Mutating an antibody Fv against a bacterial DUF2267 domain-containing protein

The target was a bacterial DUF2267 domain-containing protein, with this sequence: MAMHVAAFEKTIEKSNAWIRELMQDLEWNDPQRAYRALRVVLHALRDHLPLGETAQLGAQLPMLLRGLYFEGWRPADRLAKERHEADFLLRVAEYFDNDSELETVGDLSRMVSAVFRILSRHVSRGEIADIVHLLPRELREYWA

The starting heavy and light chains, each numbered sequentially, were: VH: EVQLVQSGPELKKPGASVKVSCKASGYTSTLHILNWVRQAPGQGLEWMGWIWVAMAKPTYADDFKGRFVFSLDTSVSTAYLQISSLKAEDTAVYYCERNHGTDNWGQGTLVTVSS VL: DIQVTQSPSSLSASVGDRVTITCITSTDDEVRVNWYQQKPGKVPKLLISGDNSLQPGVPSRFSGSGSGTDFTLTISSLQPEDVATYYCLQKYQGLSTFGQGTKVEIK

Modelled complex:
């Protein structure tokens, strides 16, 4: 008997919809590139939030993206000692070190802001407000 | 075309300091990472760390925290590796490597530390 | 601590042989592996980037693959100019670690 779990199919559809939205916002045509952007920004965000807020954000993600968001998470090791904009962007920049189309800090900032906009469309306003309050001041502007 | 040109070989005594330069040319991007890699004679490659040029932010591998300092002079497009309190085991070829879209290596700088 | 195990440390093979070099990473999450070639007396050269992309000018006989913690560089048909030492570089969360290297020689 062929087995199809509707919840698995649905979370794939929702996750792909987020990827398509990100591609559209960034005017990118490579879904793997958009996936990498979503992944690294979600992981950087996860590691810059207190444990409770990390969990609360995760609860509002599509099931597959929630799994992605928590993958490799080590709370004791990943609380950033340095919580400035530069530390956040550096993690993203290192992950994209082979991407020749990202040429400036501004390019990185636009990519991060696009991911934050996707989150703002799908995550409750109350949760977004909590996250914005907890981030370094310079990163708060990315949510505007 | 991107080029990384390093300073020439150095012969130093234990306890001295050395400053290796790596001058970059031929690129228009400011978003790049400059790695420092060491190779002792007859040995393998060792990643020492990197500096994110856009914000002059260094990161060091655990074994290179302390006596090793990465810095930049953006006015002349040059990165520096400074090693203080030189030891005989610091004898090696030191490479700078740019990693942004393409991979570019400096020619290497031999630092010899002997009494 | 991020540790990388590369094997074998050396090998000797005939022209035309298939050569396989393995790199075992310390984690399977967000890890990327680059492969480098260093010919005697030369600076290192990137062959394969972390997305298994072949760098420009690298012959198609070189390929990279990986699953979980196991990453492999394959030379499908060894040529005399492939005599070199090969290194994997594990990249994980802003830190990198070279494997100890694999010296490839012709019999």
């Amino acid at each position: 008997m062929a087995m199809h779990v509707a919840a698995f199919e649905k979370t794939i559809e929702k996750s792909n919809a987020w990827i398509r939205e990100l591609m559209q916002d960034l005017e990118w045509n490579d879904p793997q590139r958009a996936y990498r952007a979503l992944r690294v920004v979600l992981h950087a965000l996860r590691d810059h939030l207190p444990l409770g807020e990390t969990a609360q954000l995760g609860a509002q993600l599509p099931m597959l993206l929630r799994g992605l968001y928590f993958e490799g998470w080590r709370p004791a090791d990943r609380l950033a000692k340095e919580r400035h904009e530069a530390d956040f962007l550096l993690r993203v920049a290192e992950y994209f070190d082979n991407d020749s189309e990202l040429e400036t800090v501004g390019d990185l900032s636009r990519m991060v802001s696009a991911v934050f906009r996707i989150l703002s469309r799908h995550v409750s306003r109350g949760e977004i407000a909590d996250i914005v309050h907890l981030l370094p001041r310079e990163l708060r502007e990315y949510w505007a | 075309e991107v080029q990384l040109v390093q300073s020439g070989p150095e012969l130093k005594k234990p306890g001295a300091s050395v400053k290796v330069s790596c001058k970059a040319s031929g690129y228009t991007s400011t978003l790049h990472i400059l790695n420092w890699v060491r190779q002792a004679p007859g040995q393998g490659l060792e990643w020492m760390g990197w500096i994110w040029v856009a914000m002059a932010k260094p990161t060091y591998a655990d074994d290179f925290k302390g006596r090793f300092v990465f810095s930049l002079d953006t006015s002349v497009s040059t990165a520096y590796l400074q090693i203080s309190s030189l030891k005989a085991e610091d004898t090696a070829v030191y490479y700078c490597e740019r990693n942004h879209g393409t991979d570019n290596w400096g020619q290497g700088t031999l630092v010899t530390v002997s009494s | 601590d991020i540790q990388v195990t590369q094997s074998p440390s050396s090998l000797s093979a005939s022209v035309g042989d298939r050569v396989t070099i393995t790199c075992i990473t310390s984690t399977d999450d967000e890890v990327r592996v680059n492969w480098y070639q260093q010919k005697p007396g030369k600076v290192p050269k990137l062959l394969i980037s972390g997305d298994n992309s072949l760098q420009p000018g690298v012959p198609s006989r070189f390929s990279g693959s990986g699953s979980g913690t196991d990453f492999t560089l394959t030379i499908s048909s060894l040529q005399p100019e492939d005599v070199a030492t090969y290194y994997c570089l594990q990249k994980y969360q802003g830190l990198s670690t070279f494997g100890q290297g694999t010296k490839v020689e012709i019999k």

None of these antibodies was made or assayed, so every structure and every effect on binding is a prediction.

The first candidate combined heavy K57N with light R32W and Y92K, and the modelled interface deteriorated. Heavy Lys57 had formed a salt bridge with the target's Asp87, light Arg32 another with its Asp97, and light Tyr92 a hydrogen bond with its Arg74. The variant could not be placed reliably. Removing positive charges from an acidic surface was a plausible cause, but no single mutation could be blamed. The starting design remained the incumbent, the best so far.

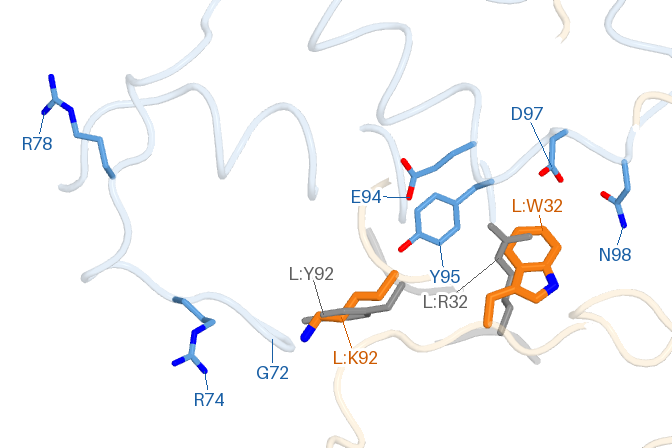
Light R32W and Y92K near the target's Arg74, Glu94 and Asp97, with old side chains gray, new ones orange and target residues blue. Throughout, dashed lines are the polar contacts of just the one model drawn; a bond that most other predictions lack is treated as absent in the text.

With heavy S29W, the modelled interface also deteriorated. The serine, in CDR-H1, had rested against the target's loop residue Glu103 and hydrogen-bonded to its backbone. Tryptophan lacks that small hydroxyl, but its binding pose was too uncertain to show what had happened.

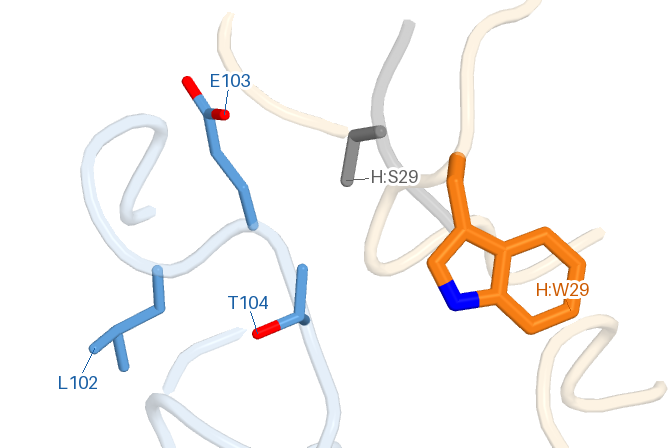
Heavy S29W, laid onto the earlier design's pose, beside the target's Leu102, Glu103 and Thr104.

Light G94S left the modelled interface about where it was. This CDR-L3 glycine had only grazed the target's Glu94. No dependable pose emerged for the serine, so the tie carried some doubt, and the incumbent stayed.

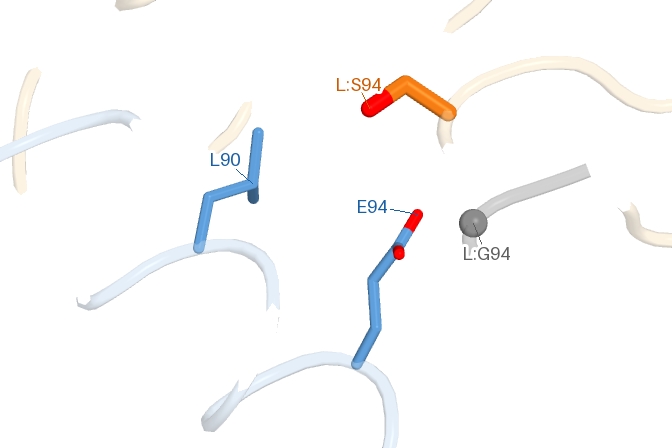
Light G94S near the target's Leu90 and Glu94.

Heavy S29Y made no appreciable difference either. Tyrosine gave up the serine's hold on the target's Glu103, and the backbone hydrogen bonds of heavy Thr30 and Gly101 disappeared. Light Lys91, however, gained a salt bridge with the target's Glu94, perhaps in compensation. Glycine and serine thus stayed at the two positions just tested, although the serine's hydrogen bond appeared dispensable.

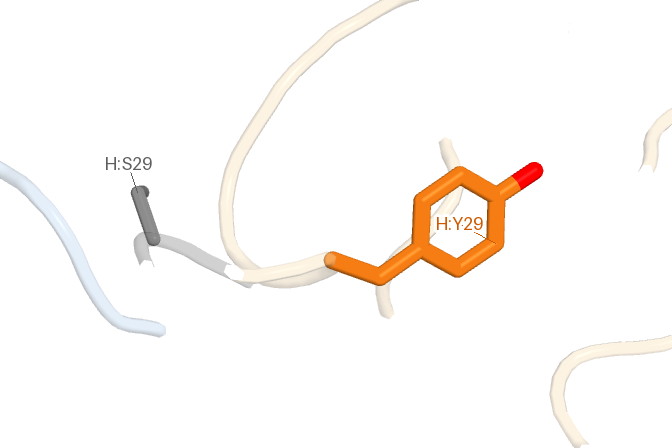
Heavy S29Y, with the old binder laid onto the new pose and no target residue close enough to be drawn.

When light R32I was tried, the modelled interface deteriorated. Besides pairing with the target's Asp97, this CDR-L1 arginine had hydrogen-bonded to the backbone of its Glu94 and leaned on its Tyr95. Isoleucine offers neither the charge nor the hydrogen bond donors. Its pose was unresolved, but this lone mutation suggested that arginine's chemistry mattered here.

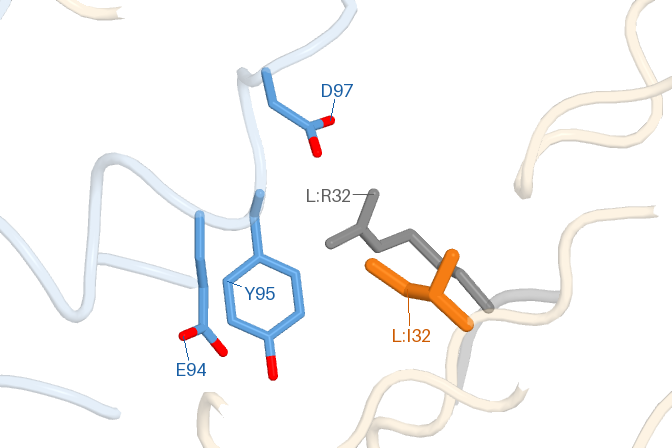
Light R32I beside the target's Glu94, Tyr95 and Asp97.

Light E30Y, in the same loop, likewise made the modelled interface deteriorate. The glutamate had lain against the target's His43 and hydrogen-bonded to it. A bulky, neutral ring may have been a poor substitute for a carboxylate, though without a trustworthy pose that remained a guess.

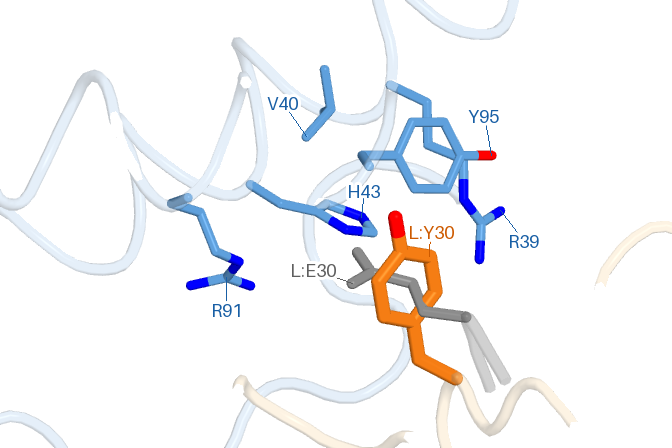
Light E30Y near the target's Arg39, His43 and Tyr95.

The next candidate carried heavy K57Y and G101P with light Q93L, and the modelled interface deteriorated. Heavy Lys57 had engaged the target's Asp87 and Leu90, while light Gln93 had merely brushed its Arg91. Heavy Gly101, in CDR-H3, had shared a backbone hydrogen bond with the target's Asp97. Proline restricts the backbone and has no amide hydrogen, making it a suspect, but the pose was unclear and the effects inseparable.

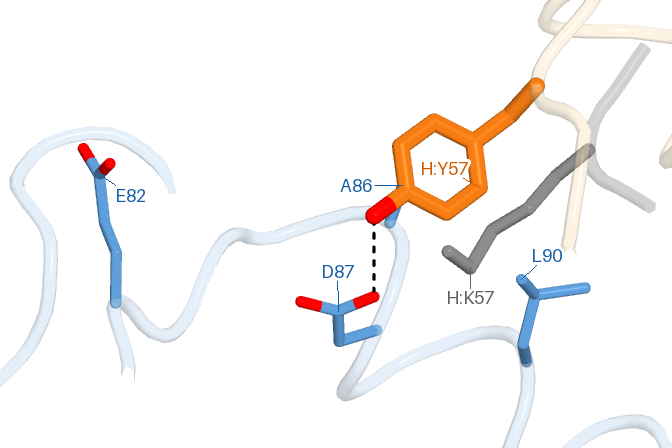
Heavy K57Y near the target's Ala86, Asp87 and Leu90.

Heavy L31V and G101Y came together with light R32N, and again the modelled interface deteriorated. Heavy Leu31 had nestled among the target's Leu102, Glu103, Thr104 and Leu108, while the other two positions had held its Asp97. No reliable placement was found. Losing light Arg32 had already proved costly alone and might have been explanation enough. The starting design was still the incumbent.

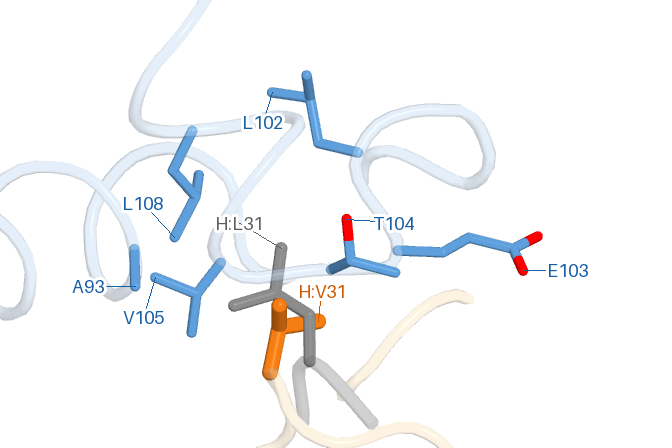
Heavy L31V among the target's Leu102, Glu103, Thr104, Val105 and Leu108.

After heavy W52Y, the modelled interface was essentially no better or worse. The CDR-H2 tryptophan had covered a hydrophobic patch of the target's Leu89, Leu90, Val105 and Leu108. The smaller tyrosine reached only Leu90 and Ala93 there, and hydrogen bonds to the target's Glu103 and Arg74 were lost elsewhere. The contacts did not explain why this cost so little. Tryptophan was retained.

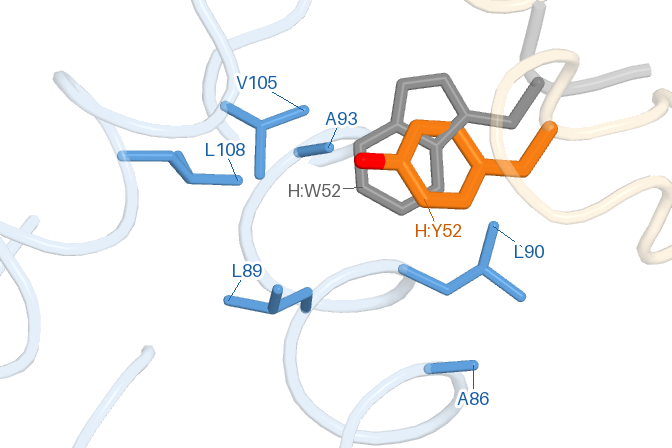
Heavy W52Y against the target's Leu89, Leu90, Ala93, Val105 and Leu108.

Heavy T59V also left the modelled interface effectively unchanged and was not kept. Threonine had made no lasting contact, and the similarly shaped valine just skimmed the target's Leu90. Around the target's Glu94, light Lys91 gained a salt bridge while light Arg32 lost a hydrogen bond. The mutated position seemed peripheral.

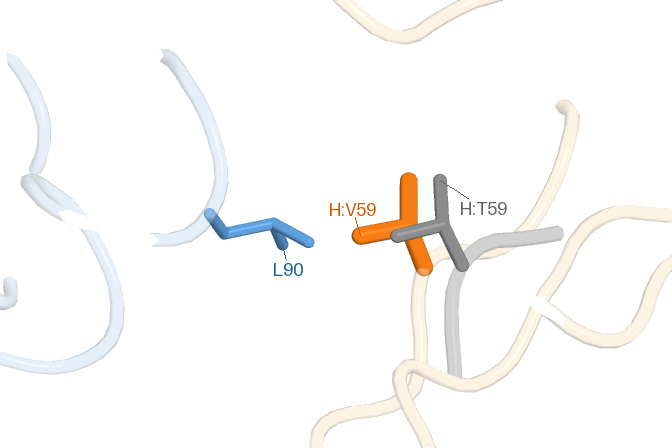
Heavy T59V near the target's Leu90.

With heavy I33L, the modelled interface improved greatly. Isoleucine at this CDR-H1 position had no consistent contact, whereas leucine lay against the target's helical Glu94. Leucine branches one carbon farther from the backbone, which may have let it fit against the glutamate's hydrocarbon stem. Heavy Leu31, Trp50 and Trp52 each lost some contact, so the contacts only partly explained so large a gain. This candidate became the incumbent.

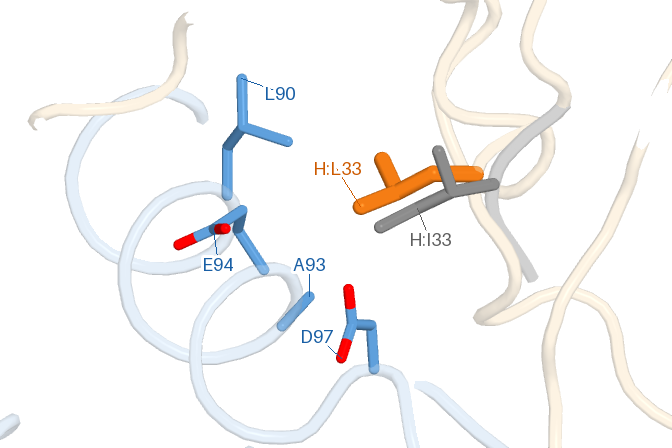
Heavy I33L beside the target's Leu90, Ala93, Glu94 and Asp97.

On that background, heavy W52F and light G94L together improved the modelled interface. Phenylalanine kept the tryptophan's contacts with the target's Leu89, Leu90 and Ala93 but let go of Leu108. The new light-chain leucine reached the target's Leu90 and Glu94, where glycine had offered nothing steady, and heavy Trp50 returned to Leu90. Fuller nonpolar coverage of that helix probably helped, though neither mutation could take sole credit. Both were carried forward.

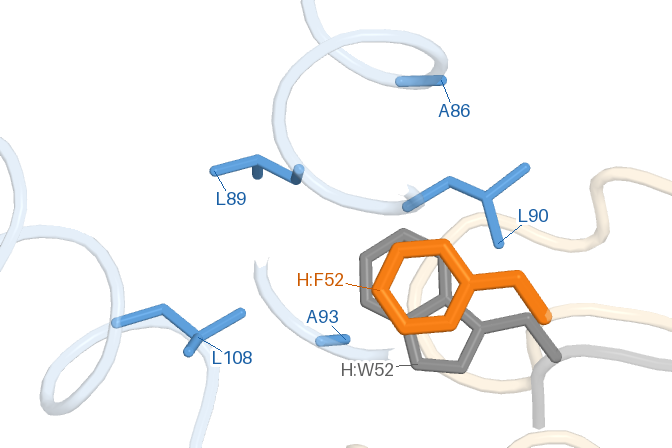
Heavy W52F against the target's Leu89, Leu90, Ala93 and Leu108.

Heavy K57Y then came back on its own, and the modelled interface improved. Lysine had touched the target's Ala86 and formed a salt bridge with its Asp87. Tyrosine surrendered the charge pairing but spread across both residues and Leu90, while light Asp29 gained a salt bridge with the target's Arg74. A broad ring apparently suited this helix face better. Its earlier showing may have reflected the accompanying mutations or the different background. It joined the incumbent.

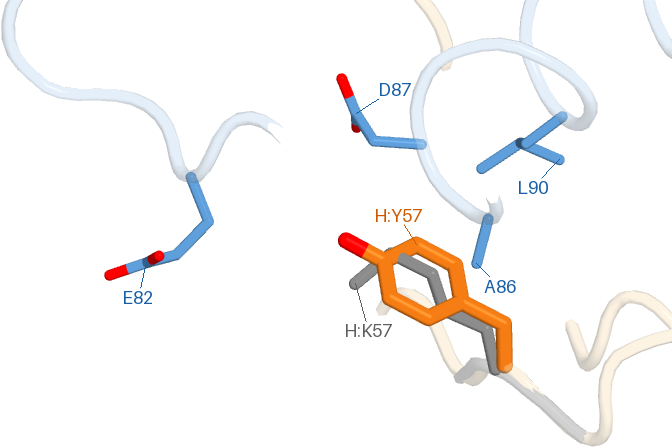
Heavy K57Y beside the target's Ala86, Asp87 and Leu90.

The modelled interface deteriorated when heavy F52Y was paired with heavy N99I. Tyrosine touched the same target residues as phenylalanine, and isoleucine settled against the target's Asp97, which asparagine had scarcely reached. Heavy Tyr57 gained a hydrogen bond, but heavy Ser29, Leu31 and Leu33 lost packing against the target's Glu103, Val105 and Leu90, respectively. A hydroxyl in the hydrophobic patch may have unsettled CDR-H1, although tyrosine had earlier matched tryptophan. Neither mutation was adopted.

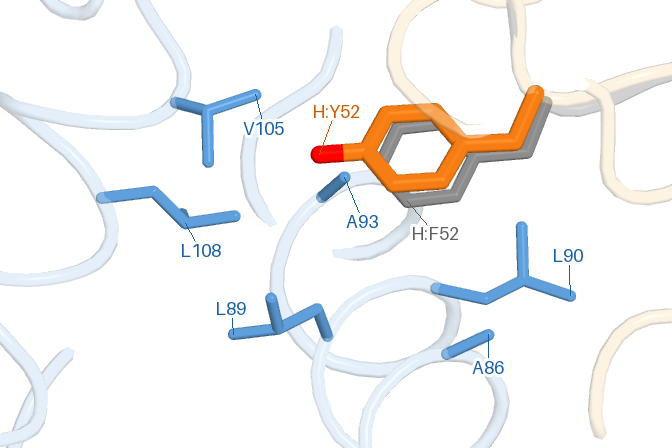
Heavy F52Y against the target's Leu89, Leu90 and Ala93.

Heavy L31V, L34M and N99I, made together, improved the modelled interface. Valine preserved the leucine's contacts with the target's Leu102 through Val105 and Leu108, and position 34 had no steady contact as either leucine or methionine. Isoleucine again met the target's Asp97. Heavy His100 gained contact with the target's Ser100, while light Tyr92 lost its hydrogen bond to Arg74. Credit could not be divided, but the result pointed toward heavy Tyr52 as the likelier liability in the preceding candidate. All three were kept.

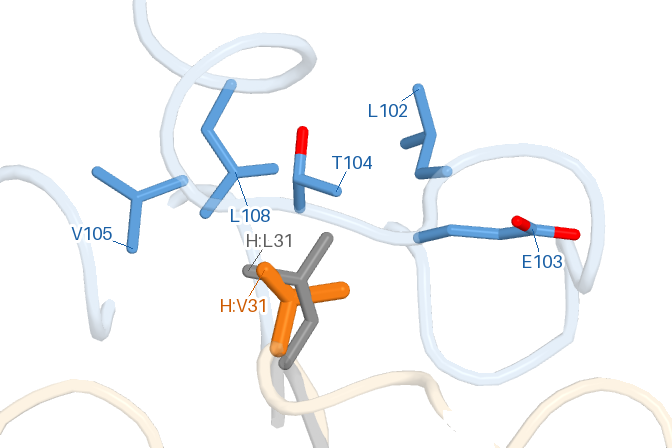
Heavy L31V among the target's Leu102, Glu103, Thr104, Val105 and Leu108.

That candidate was the best overall, with a confidently modelled interface and predicted binding far better than at the start. It carried heavy L31V, I33L, L34M, W52F, K57Y and N99I, plus light G94L: VH: EVQLVQSGPELKKPGASVKVSCKASGYTSTVHLMNWVRQAPGQGLEWMGWIFVAMAYPTYADDFKGRFVFSLDTSVSTAYLQISSLKAEDTAVYYCERIHGTDNWGQGTLVTVSS VL: DIQVTQSPSSLSASVGDRVTITCITSTDDEVRVNWYQQKPGKVPKLLISGDNSLQPGVPSRFSGSGSGTDFTLTISSLQPEDVATYYCLQKYQLLSTFGQGTKVEIK

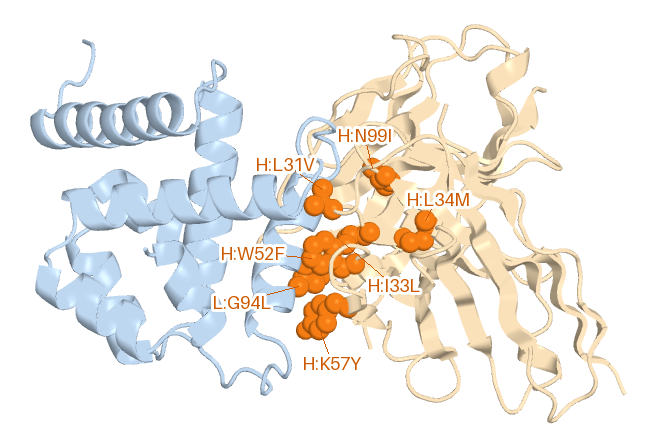
The whole final complex, with the target pale blue, the binder pale orange and side chains that differ from the start as orange spheres.

So what did this target want? The predictions favored nonpolar and aromatic coverage of its helix from Ala86 to Glu94, centered on Leu90. Leucine at heavy 33 and tyrosine at heavy 57 had the clearest individual support, alongside heavy Trp50 and the jointly introduced heavy Phe52 and light Leu94. The target's stretch from Leu102 to Leu108 accepted an aliphatic side chain, leucine or valine, at heavy 31, and heavy Thr30, His100 and Gly101 supplied hydrogen bonds to the target's loop backbone.

The predictions also favored keeping light Arg32 and Lys91 positive opposite the target's Glu94 and Asp97, and keeping light Glu30, which ended up paired with its Arg39. They argued against isoleucine at light 32, tyrosine at light 30 and tryptophan at heavy 29. More tentatively, since these came only in combinations, they discouraged replacing heavy Gly101 or adding a hydroxyl to heavy Phe52.